The target is isopentenyl-diphosphate delta-isomerase from Lacticaseibacillus casei: MTQSQQSHRKDEHVFLAEKYFQSVAHAGFDQVRLLHRALPETTMAAVDLKPDLPFNWQWPIYINAMTGGSPQTGKLNAQLGQLAQALGVAIASGSQSVALRDPQLVPTFATLRDHDPNGFILANVGAGHHATAAEAAVAMLKANALEIHLNAAQEVIMPEGDRDFMWQANIKSIIATSQVPIVVKEVGNGFIREDLQSLQQLGVQFVDVGGRGGTNFATIENARRSGHDFAYLQDWGQTTVESLLEARGLGLAMLATGGVRSPLDVVKALRLGAHAVGMSGLVLHHLIQTGYEATLAYFQNFLHQLRQLYALLGVTNWQELQEAPIVLSADLEHYRQARGLPGI

The starting design is a 94-residue minibinder: SSEEERELEEFQEKLEEYVDKIAQEKGIDFDQLKEFMLVTIYFIMKEKGGLTPAETLELLIKYFDDNPDGIDKLKSYIENHKPAKDFADIVLNS

Co-folded model of the target and the binder:
Amino acid sequence: MTQSQQSHRKDEHVFLAEKYFQSVAHAGFDQVRLLHRALPETTMAAVDLKPDLPFNWQWPIYINAMTGGSPQTGKLNAQLGQLAQALGVAIASGSQSVALRDPQLVPTFATLRDHDPNGFILANVGAGHHATAAEAAVAMLKANALEIHLNAAQEVIMPEGDRDFMWQANIKSIIATSQVPIVVKEVGNGFIREDLQSLQQLGVQFVDVGGRGGTNFATIENARRSGHDFAYLQDWGQTTVESLLEARGLGLAMLATGGVRSPLDVVKALRLGAHAVGMSGLVLHHLIQTGYEATLAYFQNFLHQLRQLYALLGVTNWQELQEAPIVLSADLEHYRQARGLPGI
Amino acid sequence: SSEEERELEEFQEKLEEYVDKIAQEKGIDFDQLKEFMLVTIYFIMKEKGGLTPAETLELLIKYFDDNPDGIDKLKSYIENHKPAKDFADIVLNS
């Protein structure tokens, strides 16, 4: 695959992600109710939004970018790095695989660090890569952590996609040699508990559930195919909420990306056990549609709204939030019981 | 640009020809060797600056031509999961 084919694919990912963006995502958050506290018994000043993670993050949200690997998506990465710096949030790179094959594309990723010189940045490679690629990805961004993404549904649908999904040995090798924390993430189809347990046995401590309801790479890749012969996979996988239920009680530190559209969605994910919440499509949508300054203002207000929600629920930190009263819809409770998953 | 695309294609062809040769001669997995060499090239370019990928590949090939044990050392690095950066430093200091 030539450099121009890889760069065009990156541009197509962004175009199609924005084309299929939905302001009302079907990530399962409508199946979760946080109950109102008429007597909150706290103050706004008492709220501490710091996530319960060993990464020293100030906020329980981070940016999960899908950009880099072309001149156009490199420009988006520059703006995303600037945004992460201004908000004080962590940011994860899109897949750096293309820059490993073509070193001339390194600046389209490295610009994240150039515009966020002191921030927490996560590098990213696919599980088909070995420890050597992981080493380069981390070095490229002077990264504080590394994401290993699992994208089997996307790869199956891609015309030039990988067909070998024997990933556990690669993940184990990367963990054994990594100088930074490892986050294993799905990219839009979520997890079942059995796979999370397998990751735990490999030594994985951090997972982003990457649930269905956000950016749908199966839909994106199918739209790139002649004949659209995998359209039936558009609803494949577990929603972000279902995936959080699958992960509960395993002792993994959970991150949740996929279909997060509001501060309330964030607080629901946190109440379900996520330690922090990733946003990809929502950030991209605002950046493309409204520009940098409006996007910054939107997310500054978003952070303020998280504080308001904690206070309204009568909680001052993540630990107290875990005890906030919650009700699941009948369908979601059925899912939990059918899968034999822990109570809320 | 079309010139940048052509240069990348030429680099990739040269790299794959060389990797295929060495992989066969030394019994190294093609994909692992290619990945290790690409990452070594990345670290050399980062440290030295001003080099194209093609120029860096030629520098690496010259290192192997001048150092008979170099490919066996590379194989040992791959097999023992040693950092490509350390190998790049050896090449740069040769």

The site is built from helices and loops. Binder helix 2 lies across the target's His129, His130, Thr132, Ala133, Glu135, Ala136 and Ala139, and reaches Pro103 and Val106. Binder helix 1 meets the target's N-terminal residues along with Arg101 and Asp102, while the backbone of binder helix 5 hydrogen-bonds to target Glu135. All structures and outcomes here are computed, not measured, with each effect inferred by comparing predicted interfaces.

## Step 1: F11S/E35M

With F11S/E35M, predicted binding is weaker than for the starting design. Binder Phe11, in helix 1, only grazes target Arg101. Binder Glu35, in helix 2, hydrogen-bonds to target His129 and to the backbone of His130 and Ala133. The variant cannot be placed reliably on the target. Methionine lacks glutamate's carboxylate, a plausible cost, but the two replacements cannot be judged separately.

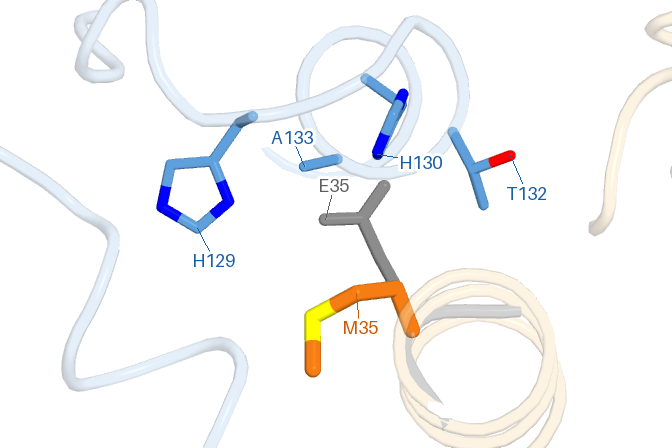
E35M laid onto the earlier pose, with the old side chain gray, the new one orange, and target His129, His130, Thr132 and Ala133 blue. Throughout, dashed lines are the polar contacts of just the one model drawn; the text goes by what most predictions agree on, which may be fewer bonds.

## Step 2: H81M

H81M makes predicted binding stronger. In a binder loop, His81 hardly reaches target Ser173 and Thr177, whereas Met81 rests against both. The flexible methionine probably adapts to these small helix residues better than a rigid ring does. This variant becomes the running best.

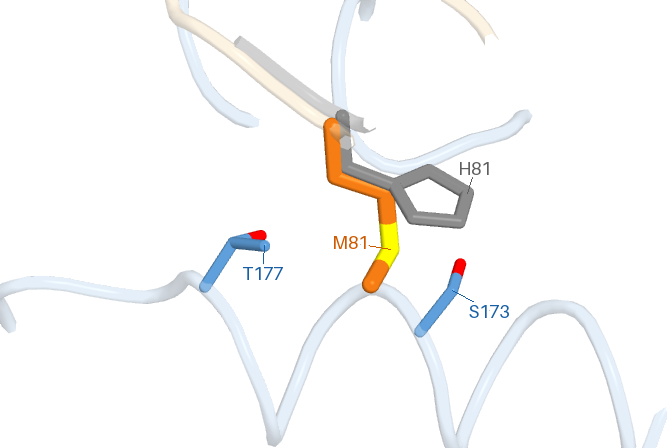
H81M beside target Ser173 and Thr177.

## Step 3: L38K

Adding L38K to the running best weakens predicted binding. Binder Leu38, in helix 2, lies against target Arg101. With lysine, the binder adopts a different pose, in which Lys38 hydrogen-bonds to the backbone of target Ser178. That bond apparently does not make up for leaving the earlier arrangement, and leucine stays.

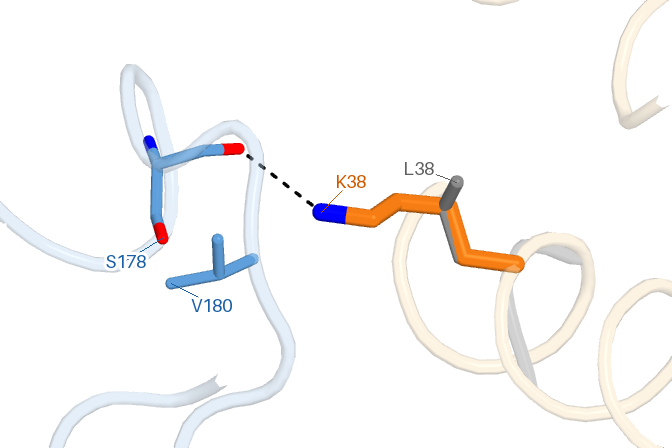
L38K with target Ser178 and Val180, the old binder laid onto the new pose.

## Step 4: V39I

Predicted binding is much weaker with V39I. Binder Val39, in helix 2, sits against target Thr132 and Ala136, and the isoleucine variant has no dependable bound structure. Both side chains are hydrophobic and branched, so the likely problem is room: even one more carbon may hold closely fitted helices apart.

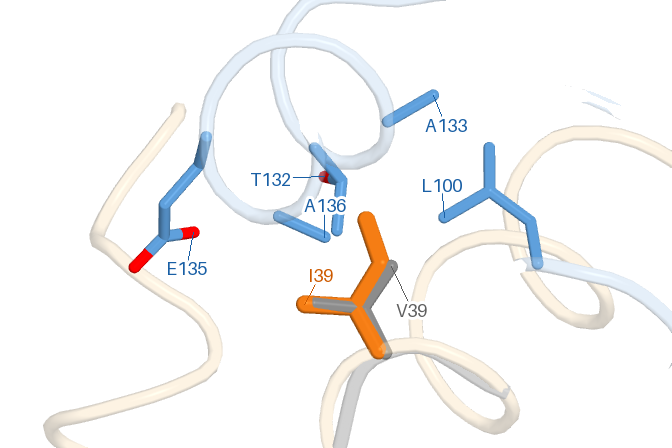
V39I laid onto the earlier pose, among target Leu100, Thr132, Ala133, Glu135 and Ala136.

## Step 5: F36H/A84H

The pair F36H/A84H gives much weaker predicted binding. In the running best, Phe36 of helix 2 covers target Thr132, and Ala84 of helix 5 makes a backbone hydrogen bond to target Glu135. Where the variant sits is uncertain. Histidine is more polar than phenylalanine and bulkier than alanine, and either change, or both, could be responsible.

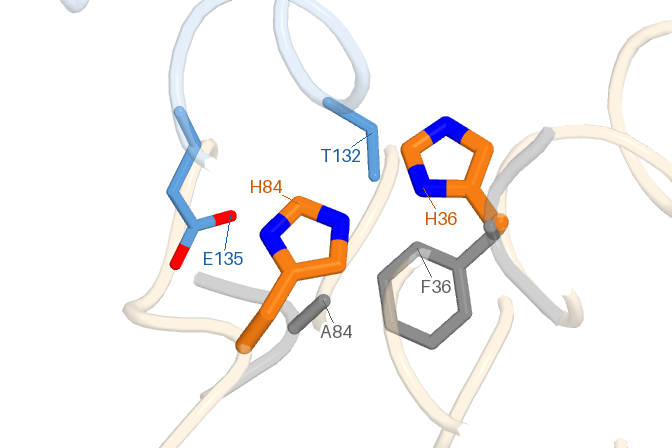
F36H/A84H laid onto the earlier pose, near target Thr132 and Glu135.

## Step 6: E35W/K85L

After E35W/K85L, predicted binding is far weaker. Binder Glu35 normally bonds to the target stretch around His130, and the backbone of binder Lys85, in helix 5, bonds to target Glu135. No trustworthy pose emerges for the variant. Leucine could in principle keep a backbone bond, while bulky tryptophan cannot reproduce glutamate's network. That makes E35W the likelier cause, although it is not tested alone.

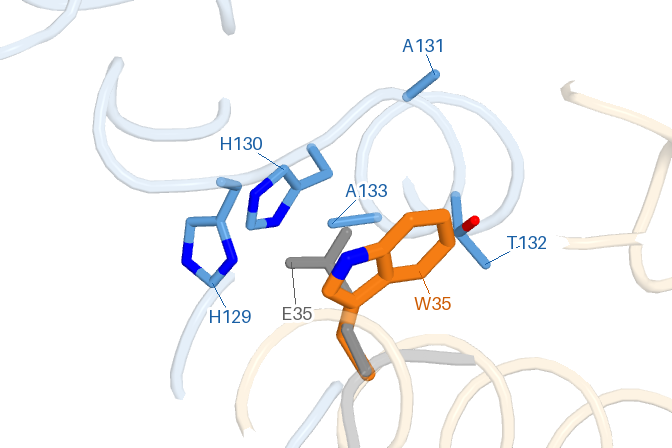
E35W laid onto the earlier pose, with target His129, His130, Ala131, Thr132 and Ala133.

## Step 7: P83D

P83D leaves predicted binding much weaker. Binder Pro83, in the loop before helix 5, only brushes target Glu135, and the variant's contacts cannot be assigned with confidence. Proline may hold the neighbouring backbone in position to bond with Glu135. Aspartate would loosen that restraint and also bring a negative charge near the target's carboxylate.

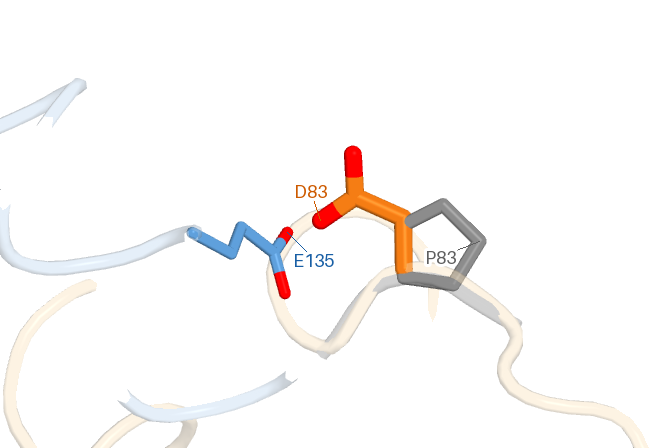
P83D laid onto the earlier pose, next to target Glu135.

## Step 8: L8E

With L8E, predicted binding is weaker. Binder Leu8, in helix 1, contacts target Gln3 and Asp102. Glu8 still touches Gln3, but now holds its negative charge close to that of Asp102. Trading a snug contact for repulsion probably explains the loss.

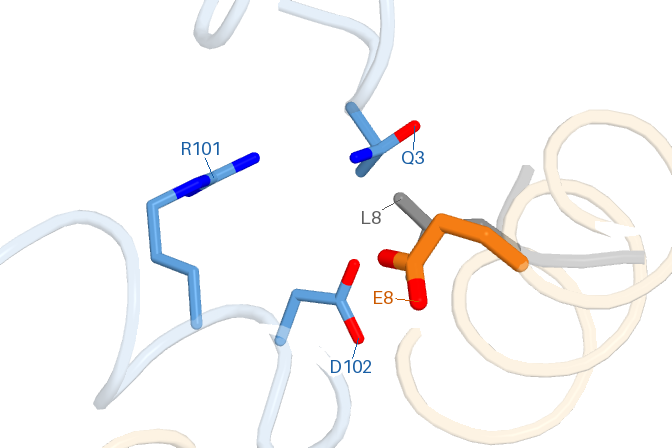
L8E with target Gln3, Arg101 and Asp102.

## Step 9: L38A

The replacement L38A makes predicted binding far weaker. Binder Leu38 leans on target Arg101, and with alanine the binder finds no convincing placement. A methyl group is probably too short to reach. Length alone cannot be enough, however, since lysine also loses ground here.

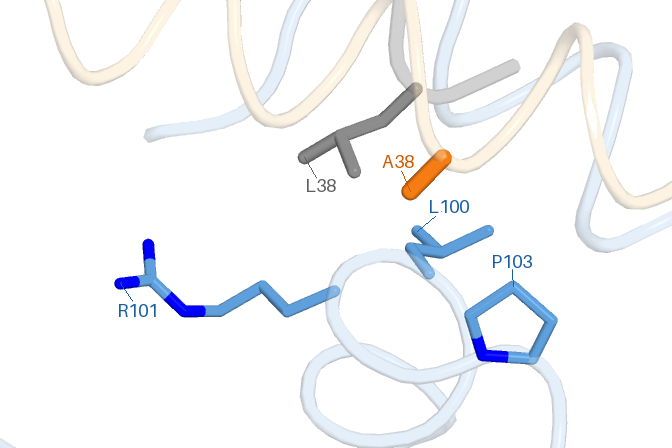
L38A near target Leu100, Arg101 and Pro103.

## Step 10: Y42E

Predicted binding becomes much weaker with Y42E. In the running best, Tyr42 of helix 2 lies on a hydrophobic patch formed by target Val106, Ala136 and Met140. The variant's pose is unresolved. Glutamate would cover less of this patch and bury a charge among nonpolar groups, a likely reason for the drop.

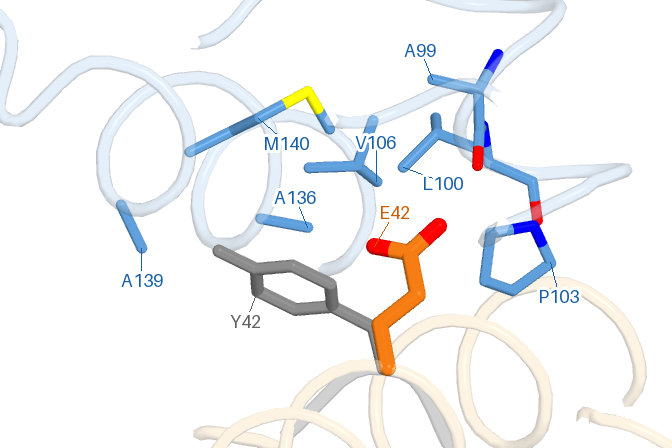
Y42E laid onto the earlier pose, with target residues including Pro103, Val106, Ala136 and Met140.

## Step 11: E5F

E5F results in weaker predicted binding. Binder Glu5, in helix 1, both touches target Ser4 and hydrogen-bonds to it in the running best. Phe5 keeps the contact but loses the bond, suggesting that a polar partner suits this serine better than an aromatic ring.

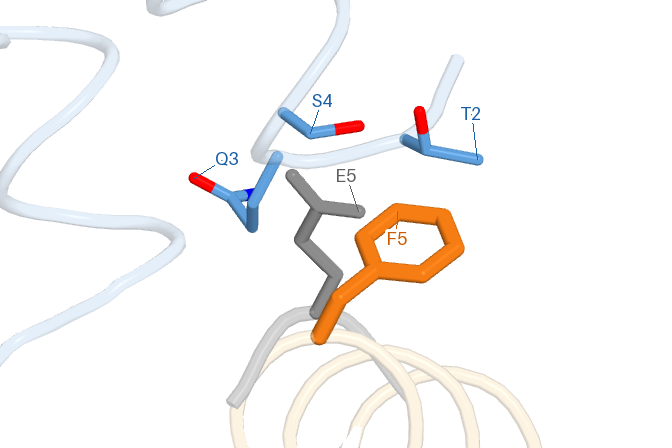
E5F beside target Thr2, Gln3 and Ser4.

## Step 12: F11L

With F11L, predicted binding is much weaker. Binder Phe11 makes only glancing contact with target Arg101, yet the leucine variant cannot be positioned reliably. The contacts do not explain so large an effect. The ring may support the binder's own fold, though the milder loss with F11S/E35M leaves this uncertain. The running best still carries only H81M.

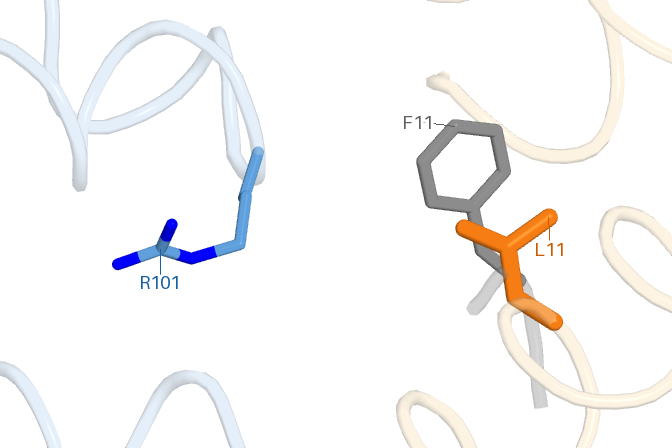
F11L near target Arg101.

## Step 13: L38R

Predicted binding is stronger with L38R. Like leucine, binder Arg38 lies against target Arg101, although this now brings positive charges together. Arginines can pack side by side through their long chains and flat guanidinium groups. Such contact may outweigh the repulsion, and would fit the earlier results, since lysine lacks the flat group and alanine lacks the reach. The running best now carries L38R/H81M.

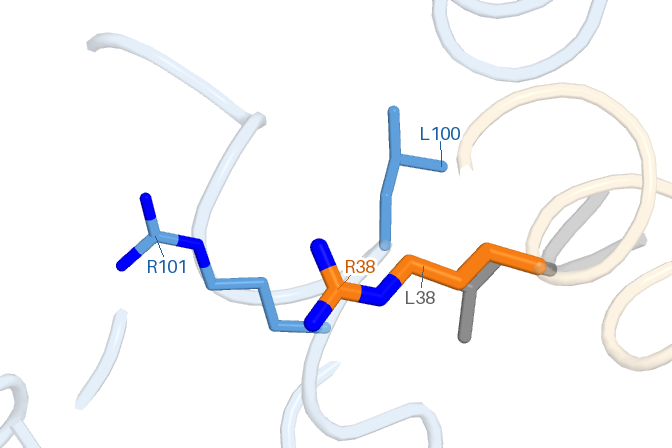
L38R with target Leu100 and Arg101.

## Step 14: F43Y

F43Y makes predicted binding much weaker. Binder Phe43, in helix 2, rests on target Glu135 and Ala139, whereas Tyr43 contacts Ala136 instead. The change spreads: binder Tyr42 loses target Ala136, binder Met81 loses target Ser173, and binder Ala84 loses its backbone bond to target Glu135. A new bond from binder Glu35 to the backbone of target Thr132 does not compensate. The added hydroxyl seemingly cannot fit without shifting the interface.

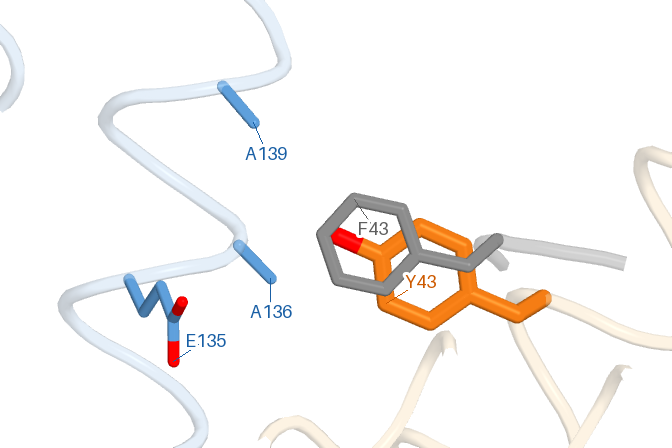
F43Y with target Glu135, Ala136 and Ala139.

## Step 15: Y42F/K85S

Together, Y42F/K85S give stronger predicted binding. Binder Phe42 keeps tyrosine's contacts with target Val106, Ala136 and Met140, so the hydroxyl appears dispensable. Binder Ser85 retains the backbone bond to target Glu135 and adds one from its side chain, while binder Phe43 gains contact with target Ala136. Both replacements make chemical sense, but neither can be credited alone. Both join the running best.

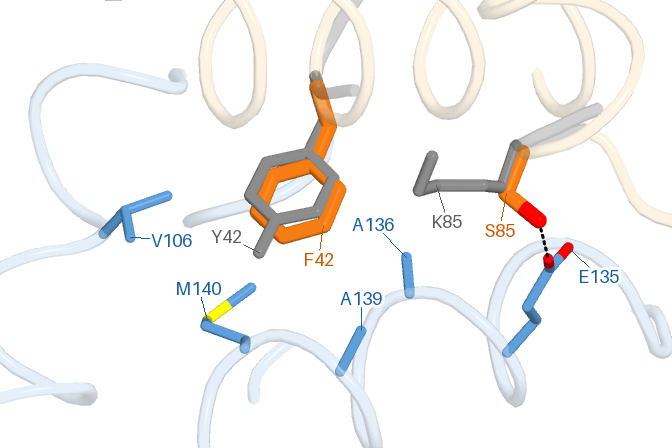
Y42F/K85S with target Val106, Glu135, Ala136, Ala139 and Met140.

## What this target wants from a binder

The best design overall carries L38R/Y42F/H81M/K85S. Its predicted binding is much stronger than the starting design's, and its interface is modelled with confidence.

Its sequence is: SSEEERELEEFQEKLEEYVDKIAQEKGIDFDQLKEFMRVTIFFIMKEKGGLTPAETLELLIKYFDDNPDGIDKLKSYIENMKPASDFADIVLNS

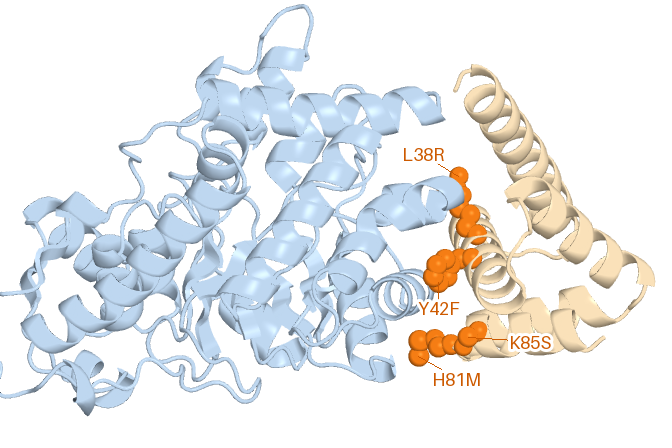
The whole final complex, with the target pale blue, the binder pale orange and the side chains of L38R/Y42F/H81M/K85S as orange spheres.

The predictions favor an interface centred on a closely fitted binder helix 2. Position 35 suits glutamate, which bonds to the target stretch from His129 to Ala133, although it is only ever replaced alongside another residue. Position 39 suits a compact valine against target Thr132 and Ala136. Phenylalanines at 42 and 43 cover the surface around target Ala136, and another at 36 covers Thr132. Opposite target Arg101, arginine is the best residue tried at binder position 38.

Around this core, the predictions favor a flexible methionine at 81 against target Ser173 and Thr177, and a Pro83, Ala84, Ser85 segment that presents hydrogen-bond donors to target Glu135. In binder helix 1, they favor keeping Glu5, Leu8 and Phe11.

They argue against acidic residues at binder positions 8, 42 and 83, alanine or lysine at 38, extra bulk at 39 and a ring hydroxyl at 43. Even conservative replacements, and replacements at residues that scarcely meet the target, can sharply weaken predicted binding.